The binder covers a surface of the target formed by two helical stretches, a short loop and neighboring strands, where exposed nonpolar groups lie among charged side chains. The target is a DNA-binding transcriptional regulator of the ArsR family from Bacillota. The structures are modeled, so read every outcome as a prediction rather than a measurement.

Target sequence: MRNLNDMTEYIEKAELLKTVAHPVRLCIVQGLMEQGECNVNHMQSCLHIPQSTISQHLAKMRSGGVLKCRREGVEVYYQVANEVICQVVRALFSKSGGA

Starting minibinder: SISEKDVERLARFYKRIYEKLYAYLSRTDKIKAIRLKLAYERLQKALAESITLEMSYETFLVFIEDIIDILQ

Here is the predicted structure of the unmutated complex.
């Protein structure tokens, strides 16, 4: 176990995990990993959740360093910006019989 | 609709909130102080990366939620 007087790295990792610890956020992240990127209108049509609610989850994940966005014309596209989170989500949804 | 001056006012307001709360937490709870500092760094980065004024507003809301979570 590392030096207990410097907890910053543990707190950073815990905050990162908390950012994705939500059913809708996990669903968004998994979908973006499959599609590469996606705009909000497409997410709304797939998730059947109000746009304002989707925007709140996206804002949390963008602020938390899980997602990034770019503008193309009038559209804003989101993609996963954290490879560690991709690995965590793959592990959570992989089938591991007894292992 | 939200203006750029409104975003600047909010940024100054939350900077003052952060400074006072960090000073308090630094004396009373080191873990919460670190959590708050990291949350404020996320706010600053997310504001710099915001593409629209609506995104800036939503980023302030995330910071409020972070503060509430830290203090409970």
């Amino acid at each position: 176990m590392r030096n207990l007087n410097d907890m910053t790295e543990y707190i950073e990792k815990a905050e990162l995990l908390k950012t994705v610890a939500h059913p809708v956020r996990l669903c968004i992240v998994q979908g973006l990993m499959e599609q590469g990127e996606c705009n909000v209108n497409h997410m709304q049509s797939c998730l059947h959740i109000p746009q304002s609610t989707i925007s709140q989850h996206l804002a949390k994940m963008r602020s938390g360093g899980v997602l990034k966005c770019r503008r193309e014309g009038v559209e804003v596209y989101y993609q996963v910006a954290n490879e560690v989170i991709c690995q965590v989500v793959r592990a959570l949804f992989s089938k591991s019989g007894g292992a | 609709s939200i203006s750029e001056k409104d975003v600047e006012r909010l940024a100054r307001f939350y900077k003052r909130i952060y400074e006072k709360l960090y000073a308090y937490l630094s004396r009373t709870d080191k873990i919460k102080a670190i959590r708050l500092k990291l949350a404020y760094e996320r706010l600053q980065k997310a504001l710099a990366e915001s593409i629209t004024l609506e995104m800036s507003y939503e980023t302030f809301l995330v910071f409020i939620e972070d503060i509430i979570d830290i203090l409970q």

Binder helix 2 runs from target I11 and E15 toward S63. The loop after it reaches the strand carrying target C69 and R71, and helix 3 returns past target R62, A59 and K60. Every swap is in the binder and is made on, and compared with, the best design so far.

Step 1 is I51T/V62D. Binder loop residue I51 packs on target C69, R70 and R71, and helix 3 residue V62 on target A59 and K60. The pair likely disfavors complex formation strongly. No reliable pose emerges, perhaps because both nonpolar contacts turn polar. The starting design stays.

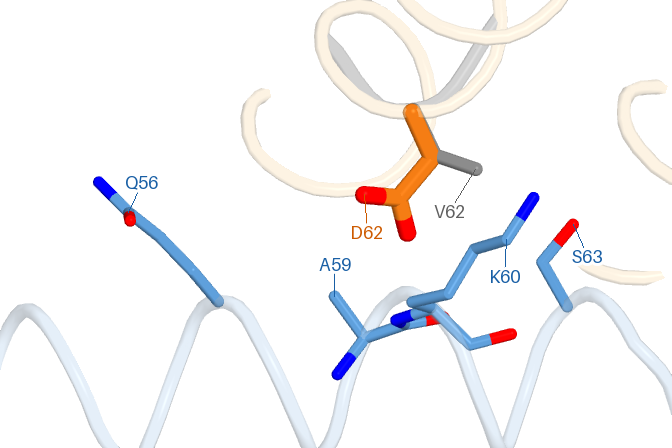
V62D, laid onto the earlier design's pose near target A59, K60 and S63, with the old side chain gray, the new one orange and target residues blue. In every panel, a dashed line is a polar contact in that particular model; the text follows the consensus of the predictions, so the two can differ.

Step 2 is T52D/V62I. T52, in the binder's loop, has no steady partner, while V62 rests on target A59 and K60. Predicted affinity goes up. D52 forms a salt bridge with target R71, and the larger I62 extends its packing to target S63. Either could explain the gain, and both carry forward.

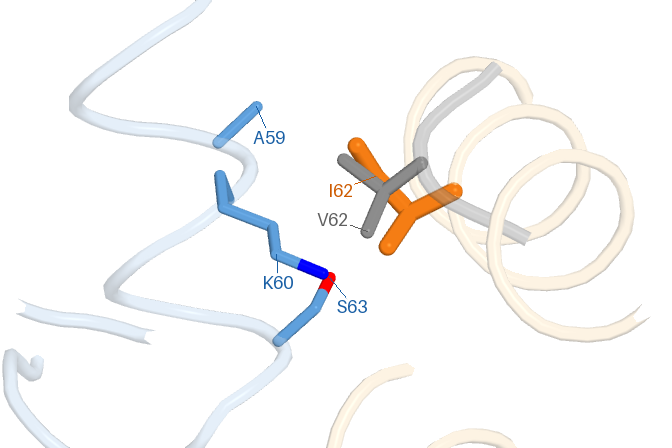
V62I beside target A59, K60 and S63.

Step 3 is I31L/S50W. On binder helix 2, I31 touches target M7 and I11, and in the loop S50 hydrogen-bonds to target R62. The pair is predicted to be very unfavorable for binding and is dropped. L31 keeps the same partners but W50 finds none, so the lost serine bond is the likelier cause.

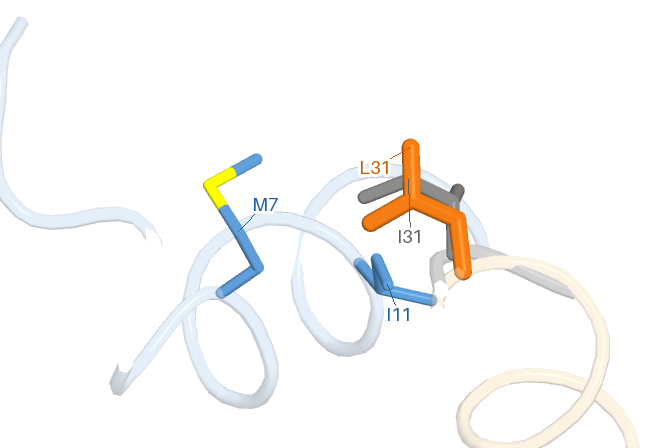
I31L beside target M7 and I11.

Step 4 is I51A/I62F. Binder I51 now lies against target C69, R71 and V76, with a backbone hydrogen bond to R71, and I62 covers target A59, K60 and S63. The binder ends up binding much worse in the model, and neither swap is kept. The pose is uncertain, but alanine may be too small for one site, or phenylalanine too bulky for the other.

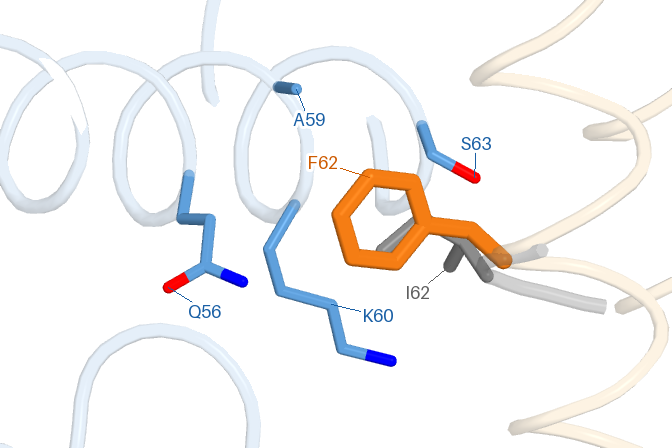
I62F near target Q56, A59, K60 and S63.

Step 5 is A46G/I51G. A46, on binder helix 2, touches target S63 and bonds through its backbone to target R62, while I51 sits on the target strands. These mutations severely compromise predicted affinity and are discarded. Neither glycine holds a contact, and binder S50 loses target R62. Removing the side chains probably costs both packing and rigidity.

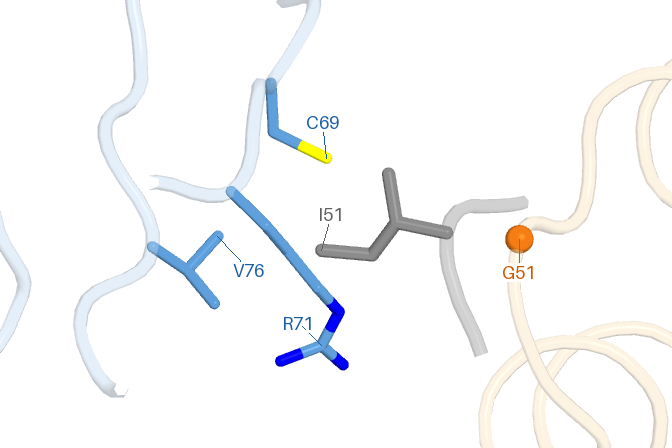
I51G near target C69, R71 and V76.

Step 6 is S50D/M55L. Binder S50 bonds to target R62, and M55, on helix 3, packs against target R62 and C69. Bearing these substitutions, the binder is expected to bind far less strongly, so they are set aside. Despite its complementary charge, D50 does not engage the arginine. L55 makes a backbone bond to it but loses the packing, and binder A46 loses its bond. Geometry may matter more than charge here.

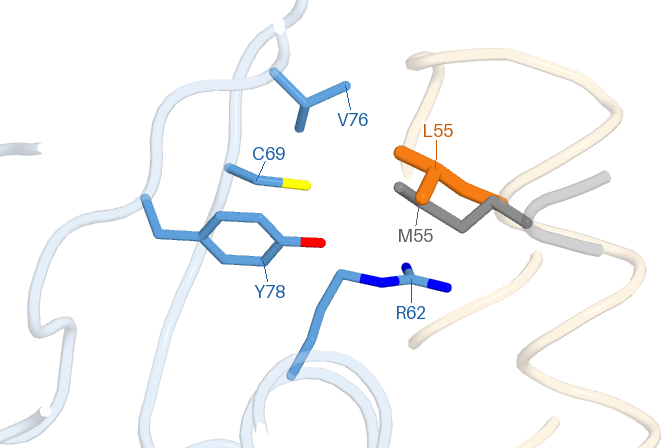
M55L near target R62, C69, V76 and Y78.

Step 7 is L38E/I62L. L38, on binder helix 2, packs on target I11 and E12, and I62 on target A59, K60 and S63. The pair likely disfavors complex formation heavily and is dropped. No dependable pose is found. A glutamate beside target E12 could be repelled, which leaves the effect of L62 unclear.

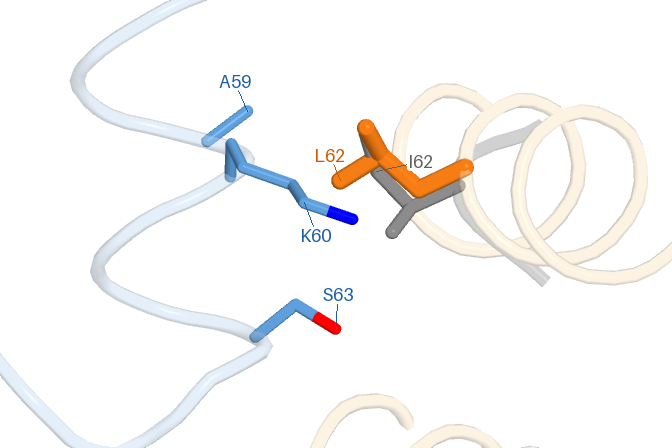
I62L near target A59, K60 and S63.

Step 8 is I34Y/A46Q. I34, on binder helix 2, touches target T8 and I11, and A46 meets target R62 and S63. Predicted affinity falls sharply, and both swaps are discarded. Y34 adds a hydrogen bond to target E12, and Q46 bonds to and packs on target R62. Yet binder S50 loses R62 and binder I51 leaves target C69, suggesting that the added bulk displaces the loop.

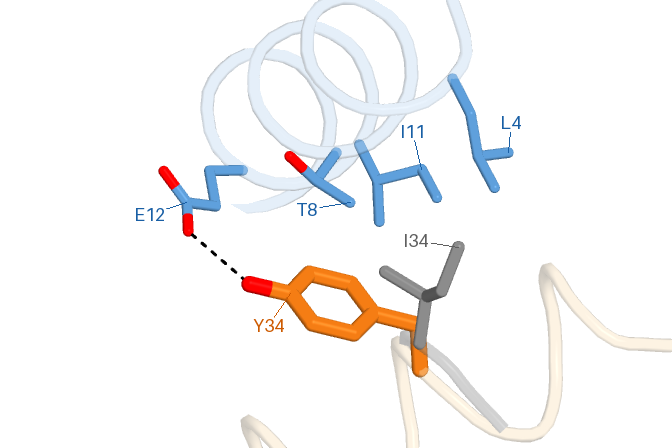
I34Y near target L4, T8, I11 and E12.

Step 9 is I17K/I51L. I17, on binder helix 1, makes no steady target contact, while I51 packs on target C69, R71 and V76. The pair is predicted to be favorable for binding and joins the best design so far. L51 adds target R70 to that packing, and binder R42 gains a hydrogen bond to the backbone of target G64. K17 also has no steady partner, so a better leucine fit is the simpler explanation, though the swaps are not tested apart.

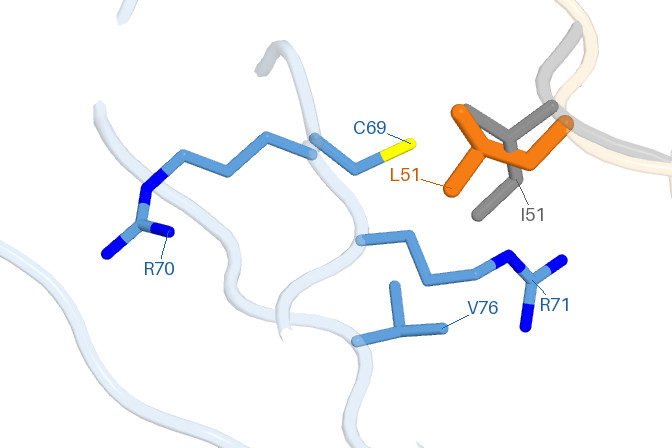
I51L beside target C69, R70, R71 and V76.

Step 10 is R35Y/M55F. R35, on binder helix 2, forms a salt bridge with target E15 while close to the like-charged target K18, and M55 packs on target R62 and C69. The modeled binder ends up binding much worse, so the pair is dropped. Y35 lies against target I11 and E15, and F55 keeps methionine's partners. The salt bridge is gone, however, as are the hydrogen bonds from binder R42 and S50, and the rings apparently cannot compensate.

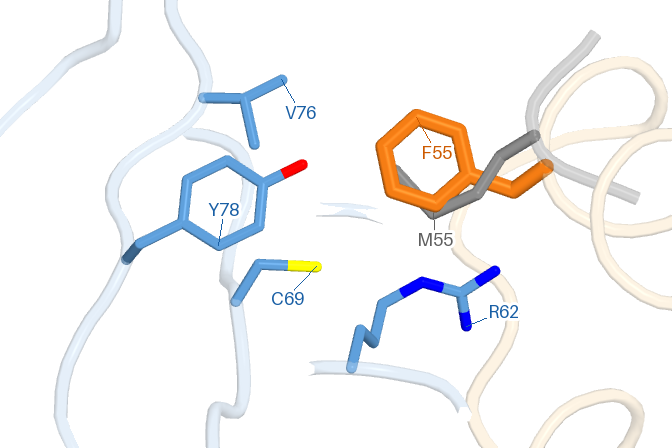
M55F near target R62, C69, V76 and Y78.

Step 11 is T59W/D69W. On binder helix 3, T59 hydrogen-bonds to target R62 and D69 only grazes target K18. These mutations greatly compromise computed affinity and are not kept. The model settles on no clear pose. Tryptophan in place of the small threonine may crowd the arginine.

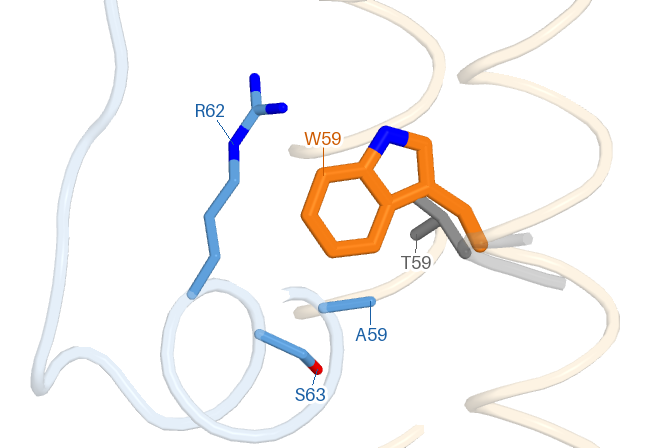
T59W near target A59, R62 and S63.

Step 12 is M55L/D66N. Binder M55 rests on target R62 and C69, and D66, on helix 3, forms a salt bridge with target K60. With these substitutions the binder is predicted to bind far less strongly, and they are dropped. L55 again trades packing for a backbone bond, neutral N66 only brushes the lysine, and binder S50 loses target R62. Lost packing and lost charge pairing may both contribute.

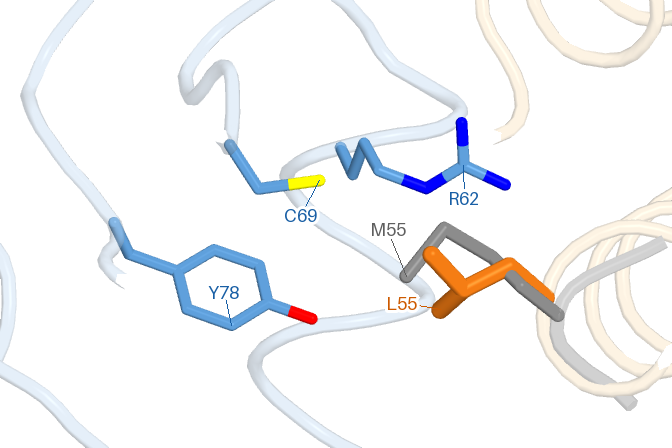
M55L near target R62, C69 and Y78.

Step 13 is L38K/A46L. Binder L38 lies on target I11 and E12, and the A46 backbone bonds to target R62. The pair likely disfavors complex formation by a wide margin and is discarded. K38 gains a salt bridge with target E12 but leaves I11, and L46 packs on target R62 and S63 without the bond. Binder I34 loses target T8 and binder R42 loses target G64, hinting that helix 2 is seated less well.

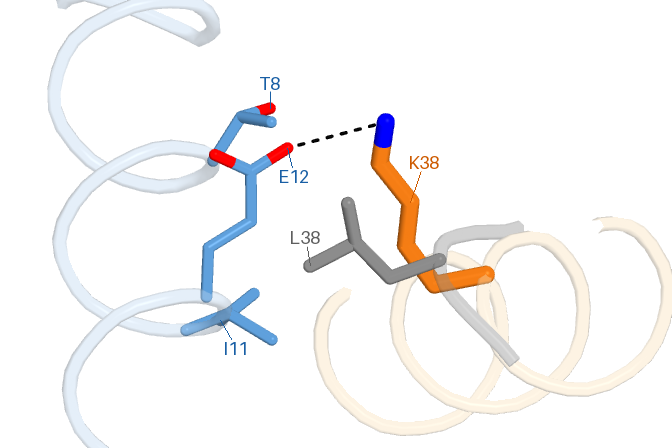
L38K near target T8, I11 and E12.

Step 14 is R35K/T59W. Binder R35 pairs with target E15, and binder T59 bonds to target R62. Predicted affinity drops steeply, with no trustworthy pose, and the pair is dropped. Lysine preserves the charge, and step 11 also lacks a clear pose, so the shared W59 is the stronger suspect.

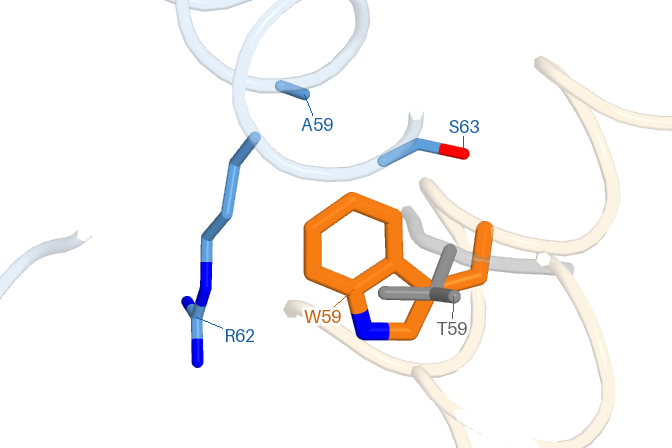
T59W near target A59, R62 and S63.

Step 15 is S50P/D52F. In the binder's loop, S50 bonds to target R62 and D52 pairs with target R71. The pair is predicted to be highly unfavorable for binding and is set aside. P50 has no steady partner. F52 packs on target C69, R71 and V76, while binder L51 loses target R70 and R71. The ring may compete with the leucine, and both polar links are forfeited.

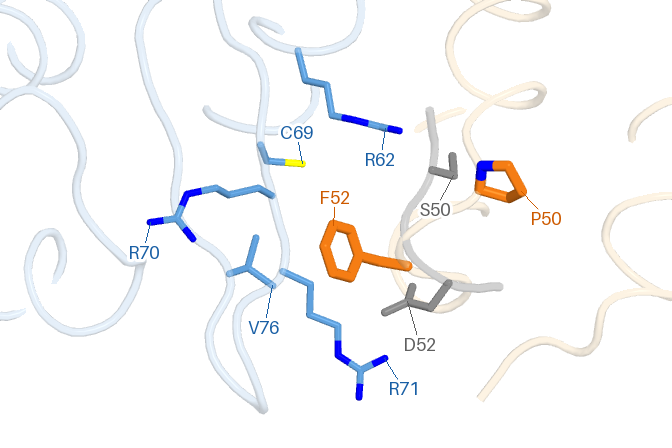
D52F and S50P near target R62, C69, R70, R71 and V76.

Step 16 is R35N/T59Q. The old binder residues hold target E15 by a salt bridge and target R62 by a hydrogen bond, respectively. The binder ends up binding worse in the model, though less drastically than in the preceding step, and neither swap stays. N35 touches target I11 instead, while Q59 packs on target R62 and bonds to the backbone of target A59. These contacts may partly offset the lost ones, which include binder R42's hold on target G64.

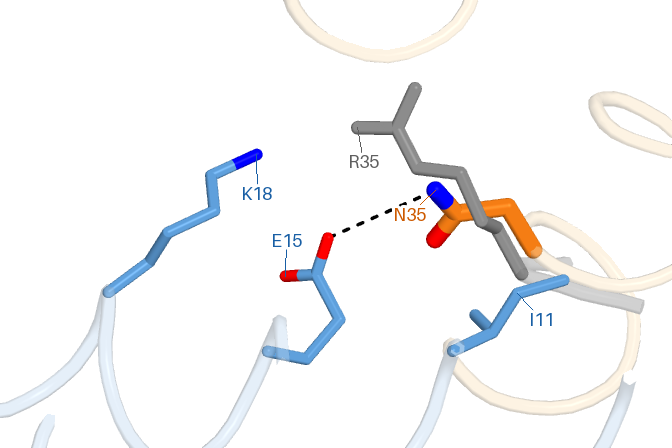
R35N near target I11, E15 and K18.

Step 17 is R42I/D52N. R42, on binder helix 2, packs on target G64 and bonds to its backbone, while D52 pairs with target R71. These mutations severely compromise predicted affinity and are discarded. No convincing pose remains. Isoleucine's side chain cannot hydrogen-bond and asparagine lacks the charge, so either could be responsible.

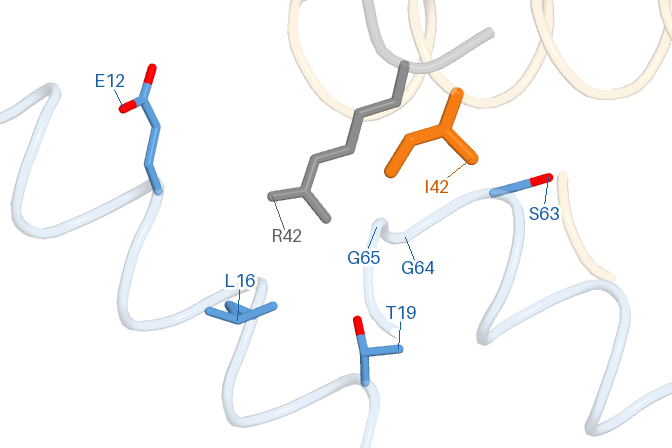
R42I near target E12, L16, T19, S63, G64 and G65.

Step 18 is L51K/D69N. Binder L51 spans target C69, R70, R71 and V76, and binder D69 just reaches target K18. Bearing these substitutions, the binder is expected to bind much less strongly, so they are dropped. K51 keeps only target C69, N69 has no steady contact, and binder R42 loses its bond to target G64. A positive charge probably suits this arginine-flanked patch poorly.

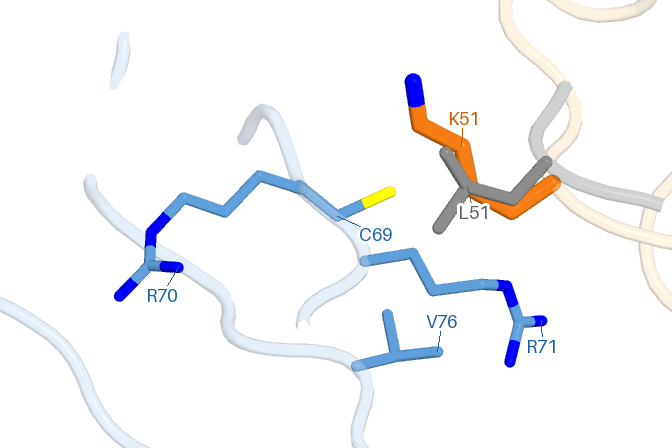
L51K near target C69, R70, R71 and V76.

The best design overall comes from step 9 and carries I17K/I51L/T52D/V62I. It is predicted to bind far better than the starting design, with a confidently modeled interface.

Final sequence: SISEKDVERLARFYKRKYEKLYAYLSRTDKIKAIRLKLAYERLQKALAESLDLEMSYETFLIFIEDIIDILQ

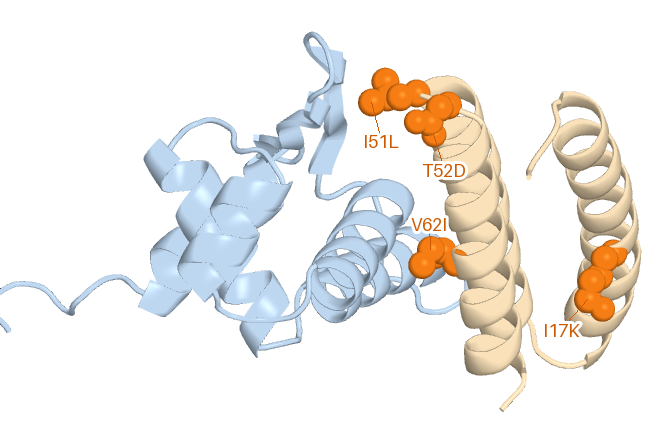
The whole final complex, with the target pale blue, the binder pale orange and the side chains that differ from the start as orange spheres.

Because every step pairs two swaps, preferences at single positions remain inferences. The predictions favor medium aliphatic side chains on the target's nonpolar patches: binder L51 over target C69 to R71 and V76, binder I62 over target A59, K60 and S63, and binder I31, I34 and L38 around target I11. Target R62 appears best served by small neighbors, binder A46, S50 and T59, that hydrogen-bond to it while flexible M55 packs alongside. The favored polar links also include binder R35 to target E15, binder D52 to target R71, binder D66 to target K60, and binder R42 to the backbone of target G64.

The predictions argue against shrinking binder position 51 or making it polar, putting a charge at 38, crowding target R62 with bulky side chains, and neutralizing the salt bridges. On this surface, a new contact seems worth having only when the existing network around target R62 survives.